# Computed redesign of an antibody Fv against a Burkholderiales ATPase with chaperone activity

## The target and its site

The target was an ATPase with chaperone activity from Burkholderiales; the chain modelled may be one domain of it.

Target sequence: MYDHNQTLVPDSFLALYTRNSRPTLERRELEARYEACEDLALHVAELCRNRQQGVDDAPEALHHCYDGLIAPPLSTPRPEAVWVVRRVAELLEWPVPGWVDSAGE

The binder was an antibody Fv, its heavy chain marked H: and its light chain L:. Residues are numbered sequentially along each chain shown.

Starting design: VH: EVQLVESGGVLVKPGGSLKLSCAASGFTFSDYIMSWVRQTPEKRLEWVATILKRNDAAYYTDDVKGRFTVSRDNARNNLFLQMSHLRSEDTGIYYCSRENGGGSIAFWGRGTTLTVSS VL: DIQMTQSPTSLSVSVGETVTITCRISENTGGYLAWYQQKEGKSPQLLVYAVSKKHDGVPSRFSGSGSGTQYSLKINSLQSEDFGNYYCQHIYLVLFTFGGGTKVEIK

Co-folded model of the target and the binder:
């Protein structure tokens, strides 16, 4: 039924929806959440490139990204917002700021 | 050549429902983020909705949440806006728009006019 | 919520004058700004994106500038074809906000 190359959810995202070693979402919903977060991260990374932002801009740019994700109207759950910020940093090859780890706690 | 053609705008009574369509051609539709923007009779531009590359990644302005649903058919190159519980404040010209990856809109459709009136 | 104020609401000017339109946003989001022109009976058309980059085919008399919370569009030596409505647009993640518009009309 599934081609695992088409629906691979990274362990980092899966961990957001695992409690006591059990999934907290149905697989289809988990995949939909992951794909939405990945698409959003790709979009934000492209915005940063179009603004010609580099590594020196990363702390402020990633903080603005996080703030916009968690605030209304987007109101992204904090674990997903942290995941998106980390993914943006990864896509741009930026170091992840220390505050990102604290936001996820 | 990029073309975006909206259709379905009509006169509707308050509380009514309507589905707008946008036929896209001249580009690989599934590669682009798409938006609906409306223009009020007072000439204000208002963002309505944005859909990323898949139907489960859609975002709305606050005053249409719960009433409007944006969707796309990537196989047929169509963008849709399903509207319900229409109000007089929803009156306007509805533009289908293709976002370039930097968030600007270089391509706008011709618009379709929705009038919500008793 | 991000609030955006575009000013002035209208201008009455002569051909050859220099026009400046201003957009203010309520906070620095690190977001992006674009400017559009709309002539009577037409769809909006992109003039400037990424604060200061001119879209293909836009005359050199148009320029955008600004940073943080304040941005401007300048039209040097306005021409007769430049009369119409102008809008700024702020982009923050997937959120779009348009300014209220500026009508530029002949004196």
């Amino acid at each position: 039924m599934y081609d695992h190359n088409q629906t691979l959810v990274p362990d980092s995202f899966l961990a957001l929806y695992t409690r006591n070693s059990r999934p907290t979402l149905e697989r289809r919903e988990l995949e939909a959440r992951y794909e939405a977060c990945e698409d959003l991260a790709l979009h934000v990374a492209e915005l940063c490139r179009n603004r010609q932002q580099g590594v020196d801009d990363a702390p402020e740019a990633l903080h603005h990204c996080y703030d916009g994700l968690i605030a209304p109207p987007l109101s992204t759950p904090r674990p997903e917002a942290v995941w998106v910020v980390r993914r943006v940093a990864e896509l741009l090859e930026w170091p992840v700021p220390g505050w990102v780890d604290s936001a996820g706690e | 050549e990029v073309q975006l053609v909206e259709s379905g705008g009509v006169l509707v009574k308050p509380g009514g429902s309507l589905k707008l369509s946008c036929a896209a051609s001249g580009f690989t539709f599934s590669d682009y983020i798409m938006s609906w923007v409306r223009q009020t009779p007072e000439k204000r531009l208002e963002w309505v909705a944005t859909i990323l590359k898949r139907n489960d990644a859609a975002y709305y302005t606050d005053d249409v949440k719960g009433r409007f649903t944006v969707s796309r058919d990537n196989a047929r190159n169509n963008l849709f806006l399903q509207m319900s519980h229409l109000r007089s404040e929803d009156t306007g010209i509805y533009y289908c728009s293709r976002e370039n990856g930097g968030g600007s809109i270089a391509f706008w459709g011709r618009g379709t006019t929705l009038t919500v009136s008793s | 919520d991000i609030q955006m104020t575009q000013s002035p609401t209208s201008l009455s000017v002569s051909v050859g004058e220099t026009v400046t339109i201003t957009c203010r946003i309520s906070e620095n989001t690190g977001g992006y700004l674009a400017w559009y022109q709309q002539k009577e009976g037409k769809s909006p058309q992109l003039l400037v994106y990424a604060v200061s980059k001119k879209h293909d085919g836009v005359p050199s008399r148009f320029s955008g500038s600004g940073s943080g919370t304040q941005y401007s569009l300048k039209i040097n030596s306005l021409q007769s074809e430049d009369f119409g409505n102008y809008y700024c647009q702020h982009i923050y993640l997937v959120l779009f906000t348009f300014g209220g518009g500026t009508k530029v009309e002949i004196k």

Every structure and every binding outcome below was computed; none was measured.

The site was largely helical. Its middle was a mostly nonpolar pocket formed by the target's V44, L47, C65, G68 and L69, with H43 at its rim. Acidic residues E35, D39, E46 and E60 lay around it, a polar loop ran through R51, Q52 and Q53, and P73 and L74 formed another edge.

In the starting model, H:L52 packed against D39 and L40, H:R54 formed salt bridges with E35 and D39, and H:Y59 covered L74. From the light chain, L:L93 filled the pocket, L:Y92 lay against G68, and L:Y32 met N50 and R51.

## CDR-H3, CDR-L1 and the pocket

The first design carried H:E99T, a swap in CDR-H3. H:E99 had made only slight contact with the target's H43. With H:E99T in place, the target was predicted to be engaged better than by the starting design, so the swap became part of the baseline. H:T99 made no steady contact of its own, while L:K53 gained a side-chain H-bond to Q52. Removing a negative charge from a binder facing several acidic residues, E46 among them, may have helped.

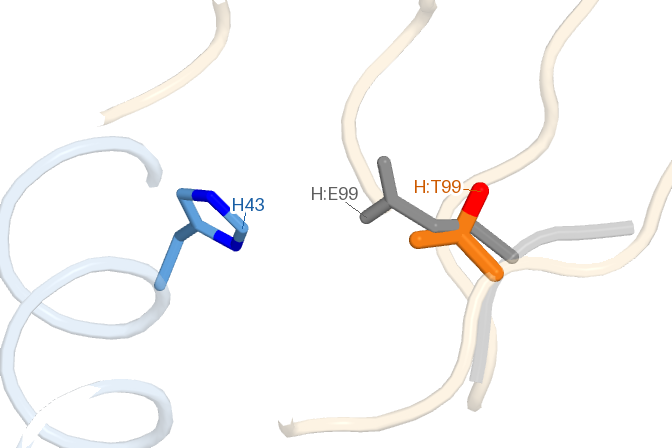
Close-up of H:E99T near the target's H43, with the old side chain in gray, the new one in orange and the target residue in blue. The close-ups each come from a single predicted structure, whose polar contacts are dashed; the discussion ignores those that don't recur across predictions.

The next design joined L:G31D + L:L93I. L:G31, in CDR-L1, had grazed R51; L:L93, in CDR-L3, had packed on V44, C65, G68, L69 and L74, with a backbone H-bond to H43. Benchmarked against the baseline, the pair ranked higher for predicted binding, and both swaps were carried forward. L:I93 kept the backbone bond and all of the packing except that on L69, while H:K53 gained contact with D39. L:D31 still only grazed R51, but its negative charge suits that positive neighbor. Which swap mattered more was not resolved.

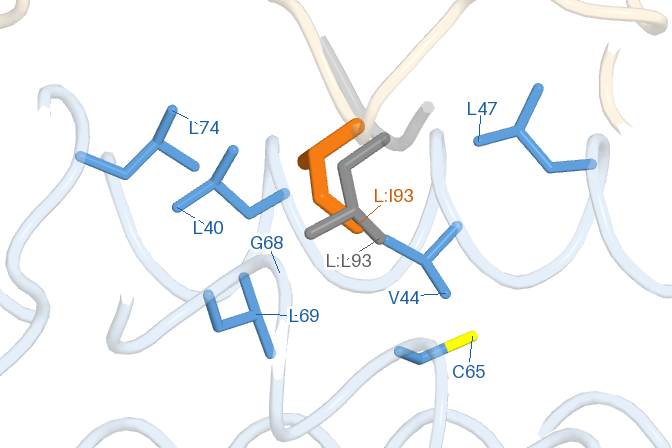
Close-up of L:L93I with the target's L40, V44, L47, C65, G68, L69 and L74.

L:I93N then tested the pocket position alone, replacing an isoleucine that packed on V44, C65, G68 and L74. The binder bearing L:I93N was predicted to engage the target less tightly than the baseline did, and L:I93 was kept. L:N93 held the backbone H-bond to H43 and added a side-chain H-bond to the backbone of C65, but it no longer packed on V44, G68 or L74. A polar amide probably suits this mostly nonpolar pocket poorly.

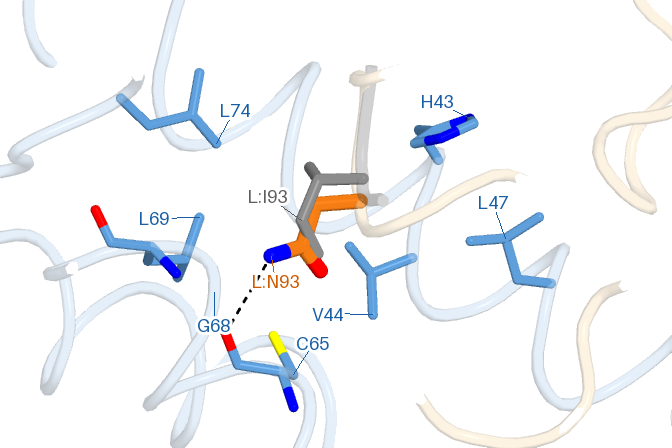
Close-up of L:I93N with the target's H43, V44, L47, C65, G68, L69 and L74.

## CDR-H2 and its neighbors

H:D56L + H:G101D changed two heavy-chain loops. H:D56 had packed on A32, and H:G101 had made backbone H-bonds to L47 and N50. For this variant, the predicted binding affinity declined, and the baseline stood. H:L56 reached both A32 and E35, whereas H:D101 only grazed N50 and the backbone bonds were gone. Adding an acidic side chain near E46 is a plausible cost, although the two swaps were not separated.

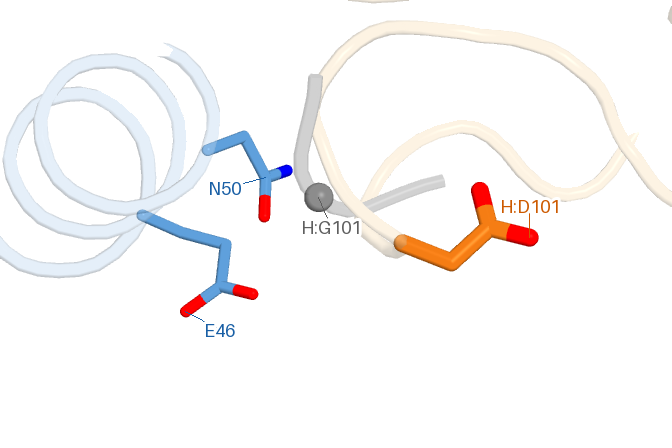
Close-up of H:G101D with the target's E46 and N50.

H:R54Y + L:Y32F + L:V94M came next. H:R54 had a salt bridge with E35, L:Y32 packed on L47 and R51, and L:V94 packed on L74. Introducing the three together gave much looser predicted binding, and none was kept. H:Y54 still packed on E35 but without the salt bridge, L:F32 held the same two contacts as its predecessor, and L:M94 reached L40 and H43 as well as L74. These contacts do not explain so large a drop.

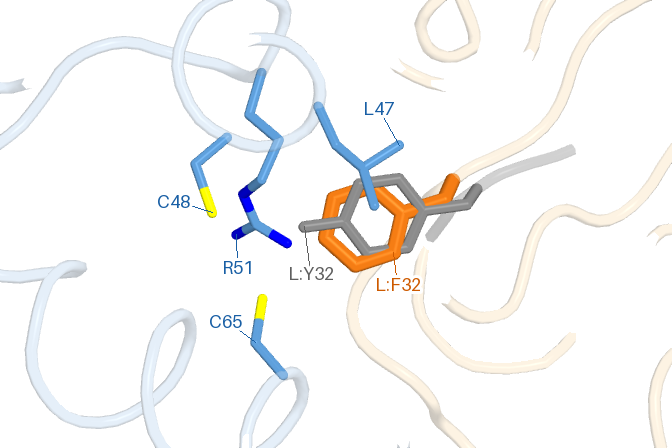
Close-up of L:Y32F with the target's L47, C48, R51 and C65.

H:I33N + L:G30W + L:Y49L followed. H:I33 had packed on H43, while L:G30 had grazed R51 and H64, and L:Y49 had grazed N50. With these swaps in place, the target was predicted to be engaged worse than by the baseline, which was retained. L:W30 packed broadly on R51, E60, A61 and H64, but H:N33 only brushed H43, L:L49 made no steady contact, and H:L52 lost A36 and L40. Trading a nonpolar side chain for a polar one at H:33 may have outweighed the gain at L:30.

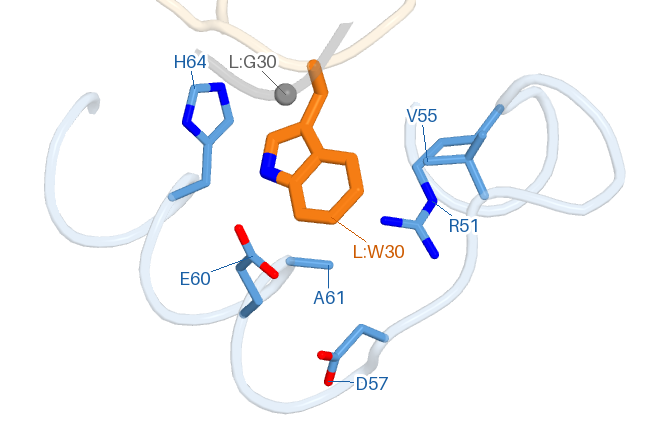
Close-up of L:G30W with the target's R51, V55, D57, E60, A61 and H64.

## CDR-L3 from G68 to L74

L:Y92L changed one residue, a tyrosine that packed on G68. Benchmarked against the baseline, the variant ranked about equally for predicted binding, and L:Y92 stayed. L:L92 packed on G68 too; small gains around N50 and R51 accompanied the loss of L:I93's contact with C65. Contact with a glycine apparently did not demand an aromatic ring.

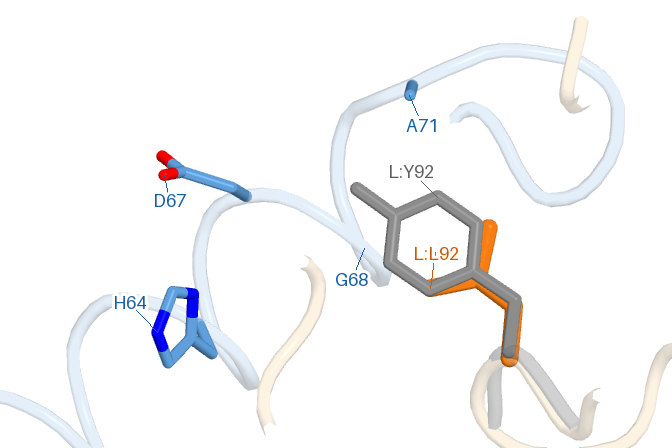
Close-up of L:Y92L with the target's H64, D67, G68 and A71.

H:K53G + H:Y59A + L:V94P altered three contact residues at once. H:K53 had packed on D39 and made a backbone H-bond to it, while H:Y59 and L:V94 had both covered L74. The binder bearing these swaps was predicted to engage the target far less tightly than the baseline did, and all three were dropped. The model gave no reliable placement, so the new contacts cannot be read. Losing side-chain bulk at H:53 and H:59 may have contributed.

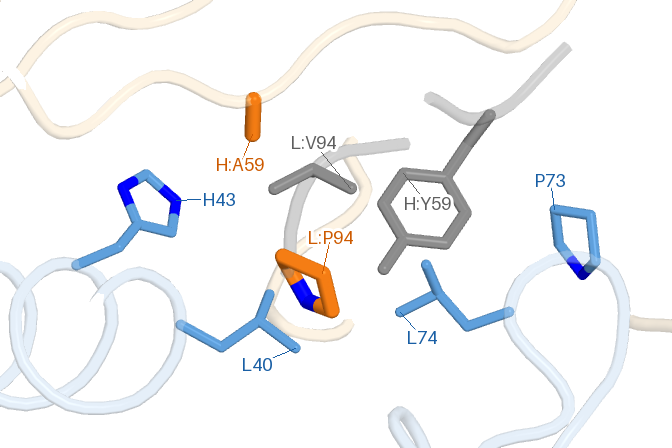
Close-up of L:V94P and H:Y59A with the target's L40, H43, P73 and L74.

H:Y59I + H:G101N + L:V94Y returned to the same edge. Again H:Y59 and L:V94 started from packing on L74, and H:G101 from its backbone H-bonds to L47 and N50. For this variant, the predicted affinity declined sharply, and the baseline was unchanged. H:I59 packed on P73 and L74, and H:N101 on E46. L:Y94 moved onto L40 and H43, while H:L52 lost L40 and H:I33 lost H43. The larger L:Y94 may have displaced those two residues.

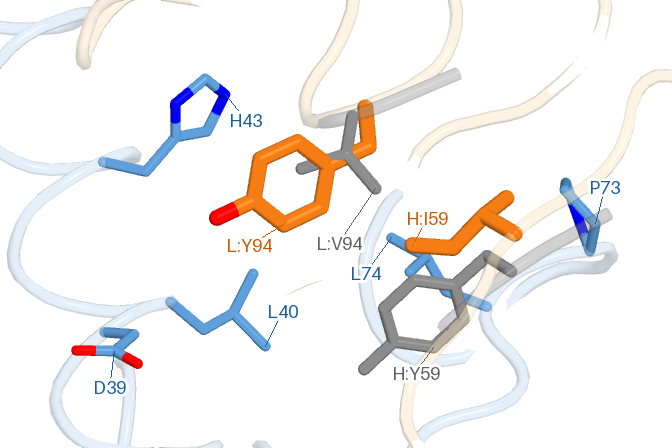
Close-up of L:V94Y and H:Y59I with the target's D39, L40, H43, P73 and L74.

## The pocket and the helix beside it

H:G101S + L:G30R + L:I93L started from H:G101's backbone bonds, L:G30's slight contact with R51 and H64, and L:I93's packing on V44, C65, G68 and L74. Introducing them together gave looser predicted binding, and none was carried forward. H:S101 made a side-chain H-bond to N50, and L:R30 formed a salt bridge with E60. L:L93 kept its backbone bond to H43 but lost V44 and L74, so a poorer fit in the pocket is one possible cost.

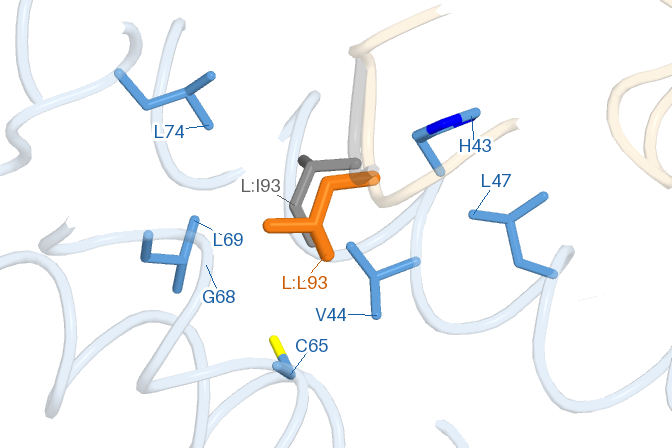
Close-up of L:I93L with the target's H43, V44, L47, C65, G68, L69 and L74.

H:L52Y + H:A57K + L:Y92Q changed a leucine packed on A36, D39 and L40, an alanine grazing A36, and the tyrosine against G68. With these swaps in place, the target was predicted to be engaged worse than by the baseline, which held. H:Y52 kept only L40, H:K57 packed on A36, and L:Q92 still lay against G68. The larger, more polar H:Y52 probably fitted the helix less well than leucine, though the other swaps may have contributed.

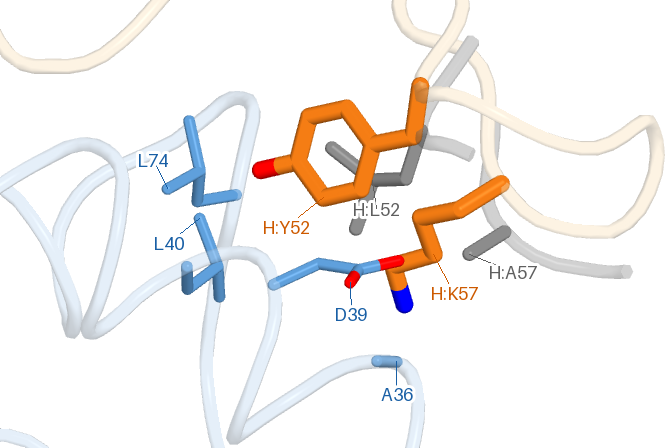
Close-up of H:L52Y and H:A57K with the target's A36, D39, L40 and L74.

H:R54K + L:I93Y replaced the arginine bridged to E35 and the isoleucine in the pocket. Benchmarked against the baseline, the variant ranked far lower for predicted binding, and neither swap was kept. The whole binder shifted on the target. H:K54 only grazed D39, while L:Y93 packed on V44, L47, H64 and C65 but lost the backbone H-bond to H43. Tyrosine was probably too large for the space isoleucine had filled.

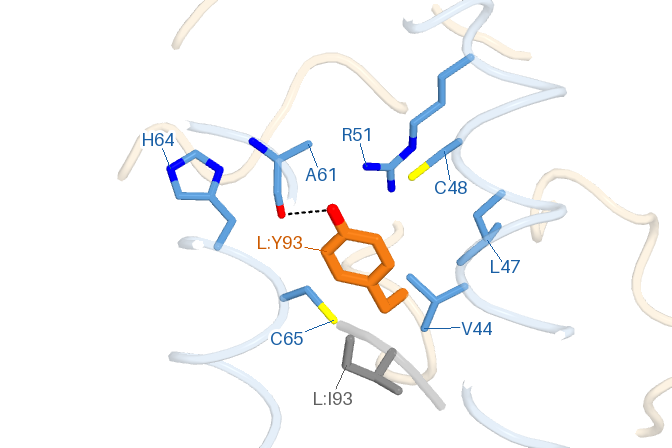
Close-up of L:I93Y with the target's V44, L47, C48, R51, A61, H64 and C65.

## CDR-L1, CDR-H3 and the R51 loop

H:R54G + H:G101S + L:G30F removed the arginine bridged to E35, altered the glycine with backbone bonds to L47 and N50, and replaced the glycine grazing R51 and H64. The binder bearing these swaps was predicted to engage the target more tightly than the baseline did, and all three were carried forward. H:G54 and H:S101 made only slight contacts. L:F30 packed on E60, A61 and H64 with a backbone H-bond to R51, and L:D31 now packed on R51 and bonded to Q52. The new aromatic surface at L:30 is a likely contributor, but it was not isolated.

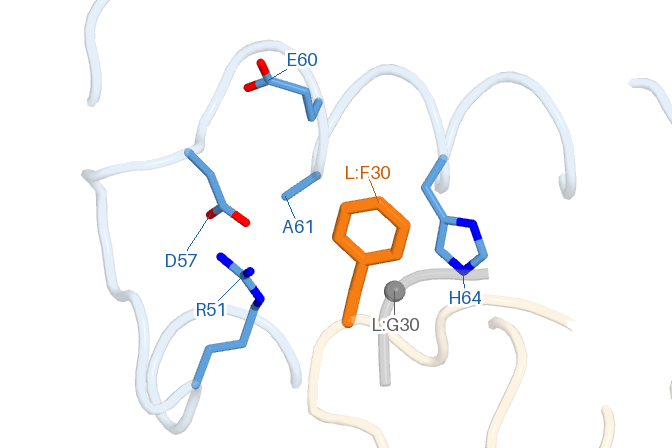
Close-up of L:G30F with the target's R51, D57, E60, A61 and H64.

L:F30I + L:D31N then changed both of those CDR-L1 residues. L:F30 had the contacts just described; L:D31 packed on R51 and Q52, with side-chain H-bonds to Q52 and to the backbone of Q52 and Q53. For this variant, the predicted affinity declined, and L:F30 and L:D31 stayed. L:I30 kept its backbone bond to R51 but lost the packing, and L:N31 only grazed R51. Losing the negative charge beside R51, along with the aromatic ring, is a reasonable explanation.

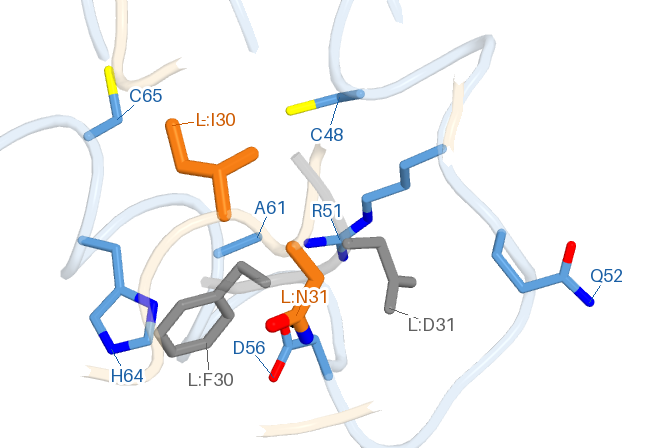
Close-up of L:F30I and L:D31N with the target's C48, R51, Q52, D56, A61, H64 and C65.

H:G102Q changed a CDR-H3 glycine that grazed E46, L47 and N50. Introducing it gave looser predicted binding, and H:G102 was retained. H:Q102 packed on N50, but H:L52 lost A36 and H:K53 lost D39. The longer side chain may have crowded the loop and disturbed CDR-H2.

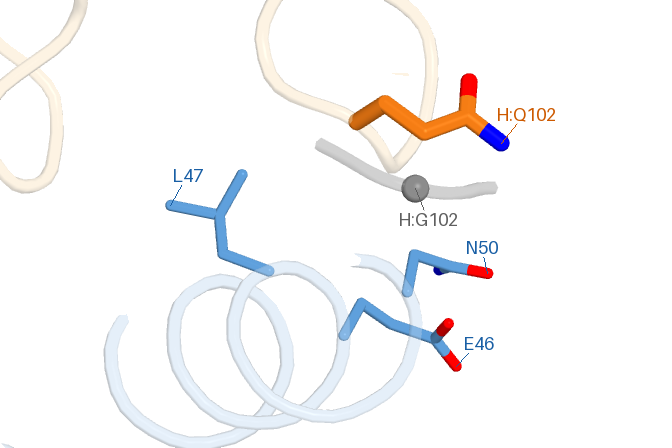
Close-up of H:G102Q with the target's E46, L47 and N50.

The best design overall was therefore the one that introduced H:R54G + H:G101S + L:G30F on top of H:E99T, L:G31D and L:L93I. It was predicted to bind far better than the starting design.

Final design: VH: EVQLVESGGVLVKPGGSLKLSCAASGFTFSDYIMSWVRQTPEKRLEWVATILKGNDAAYYTDDVKGRFTVSRDNARNNLFLQMSHLRSEDTGIYYCSRTNSGGSIAFWGRGTTLTVSS VL: DIQMTQSPTSLSVSVGETVTITCRISENTFDYLAWYQQKEGKSPQLLVYAVSKKHDGVPSRFSGSGSGTQYSLKINSLQSEDFGNYYCQHIYIVLFTFGGGTKVEIK

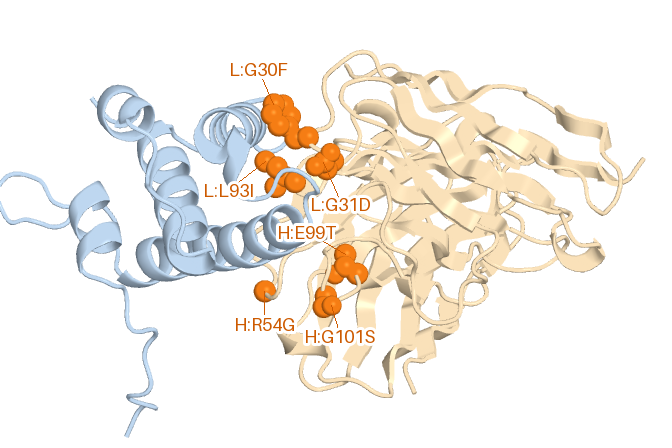
The whole final complex, with the target in pale blue, the binder in pale orange and the side chains that differ from the start as orange spheres.

## What this target wants from a binder

The predictions favor a nonpolar, mid-sized side chain at L:93, in the pocket lined by V44, C65, G68 and L69. Isoleucine served best; asparagine alone weakened the prediction, and leucine and tyrosine appeared only in weaker combinations.

Beside R51 and Q52, they favor an acidic residue at L:31, next to an aromatic one at L:30. Phenylalanine belonged to the best design, but tryptophan came with a weaker one, so aromaticity alone is no guarantee.

On the heavy chain, they favor keeping nonpolar H:I33 over H43, H:L52 against A36 and L40, and H:Y59 over L74. L:V94, also near L74, is best left alone: methionine, proline and tyrosine there all came with large predicted losses, though never as single swaps. At L:92, leucine matched tyrosine.

In CDR-H3, the predictions favor H:T99 over glutamate and a small H:G102. Serine at H:101 was tolerated in the best design, while aspartate and asparagine came with losses. The salt bridge from H:R54 looked dispensable, since glycine replaced it in the best design, although tyrosine and lysine there came with large losses. What to avoid, then, is polarity in the pocket, bulk at H:102, and extra negative charge near E46.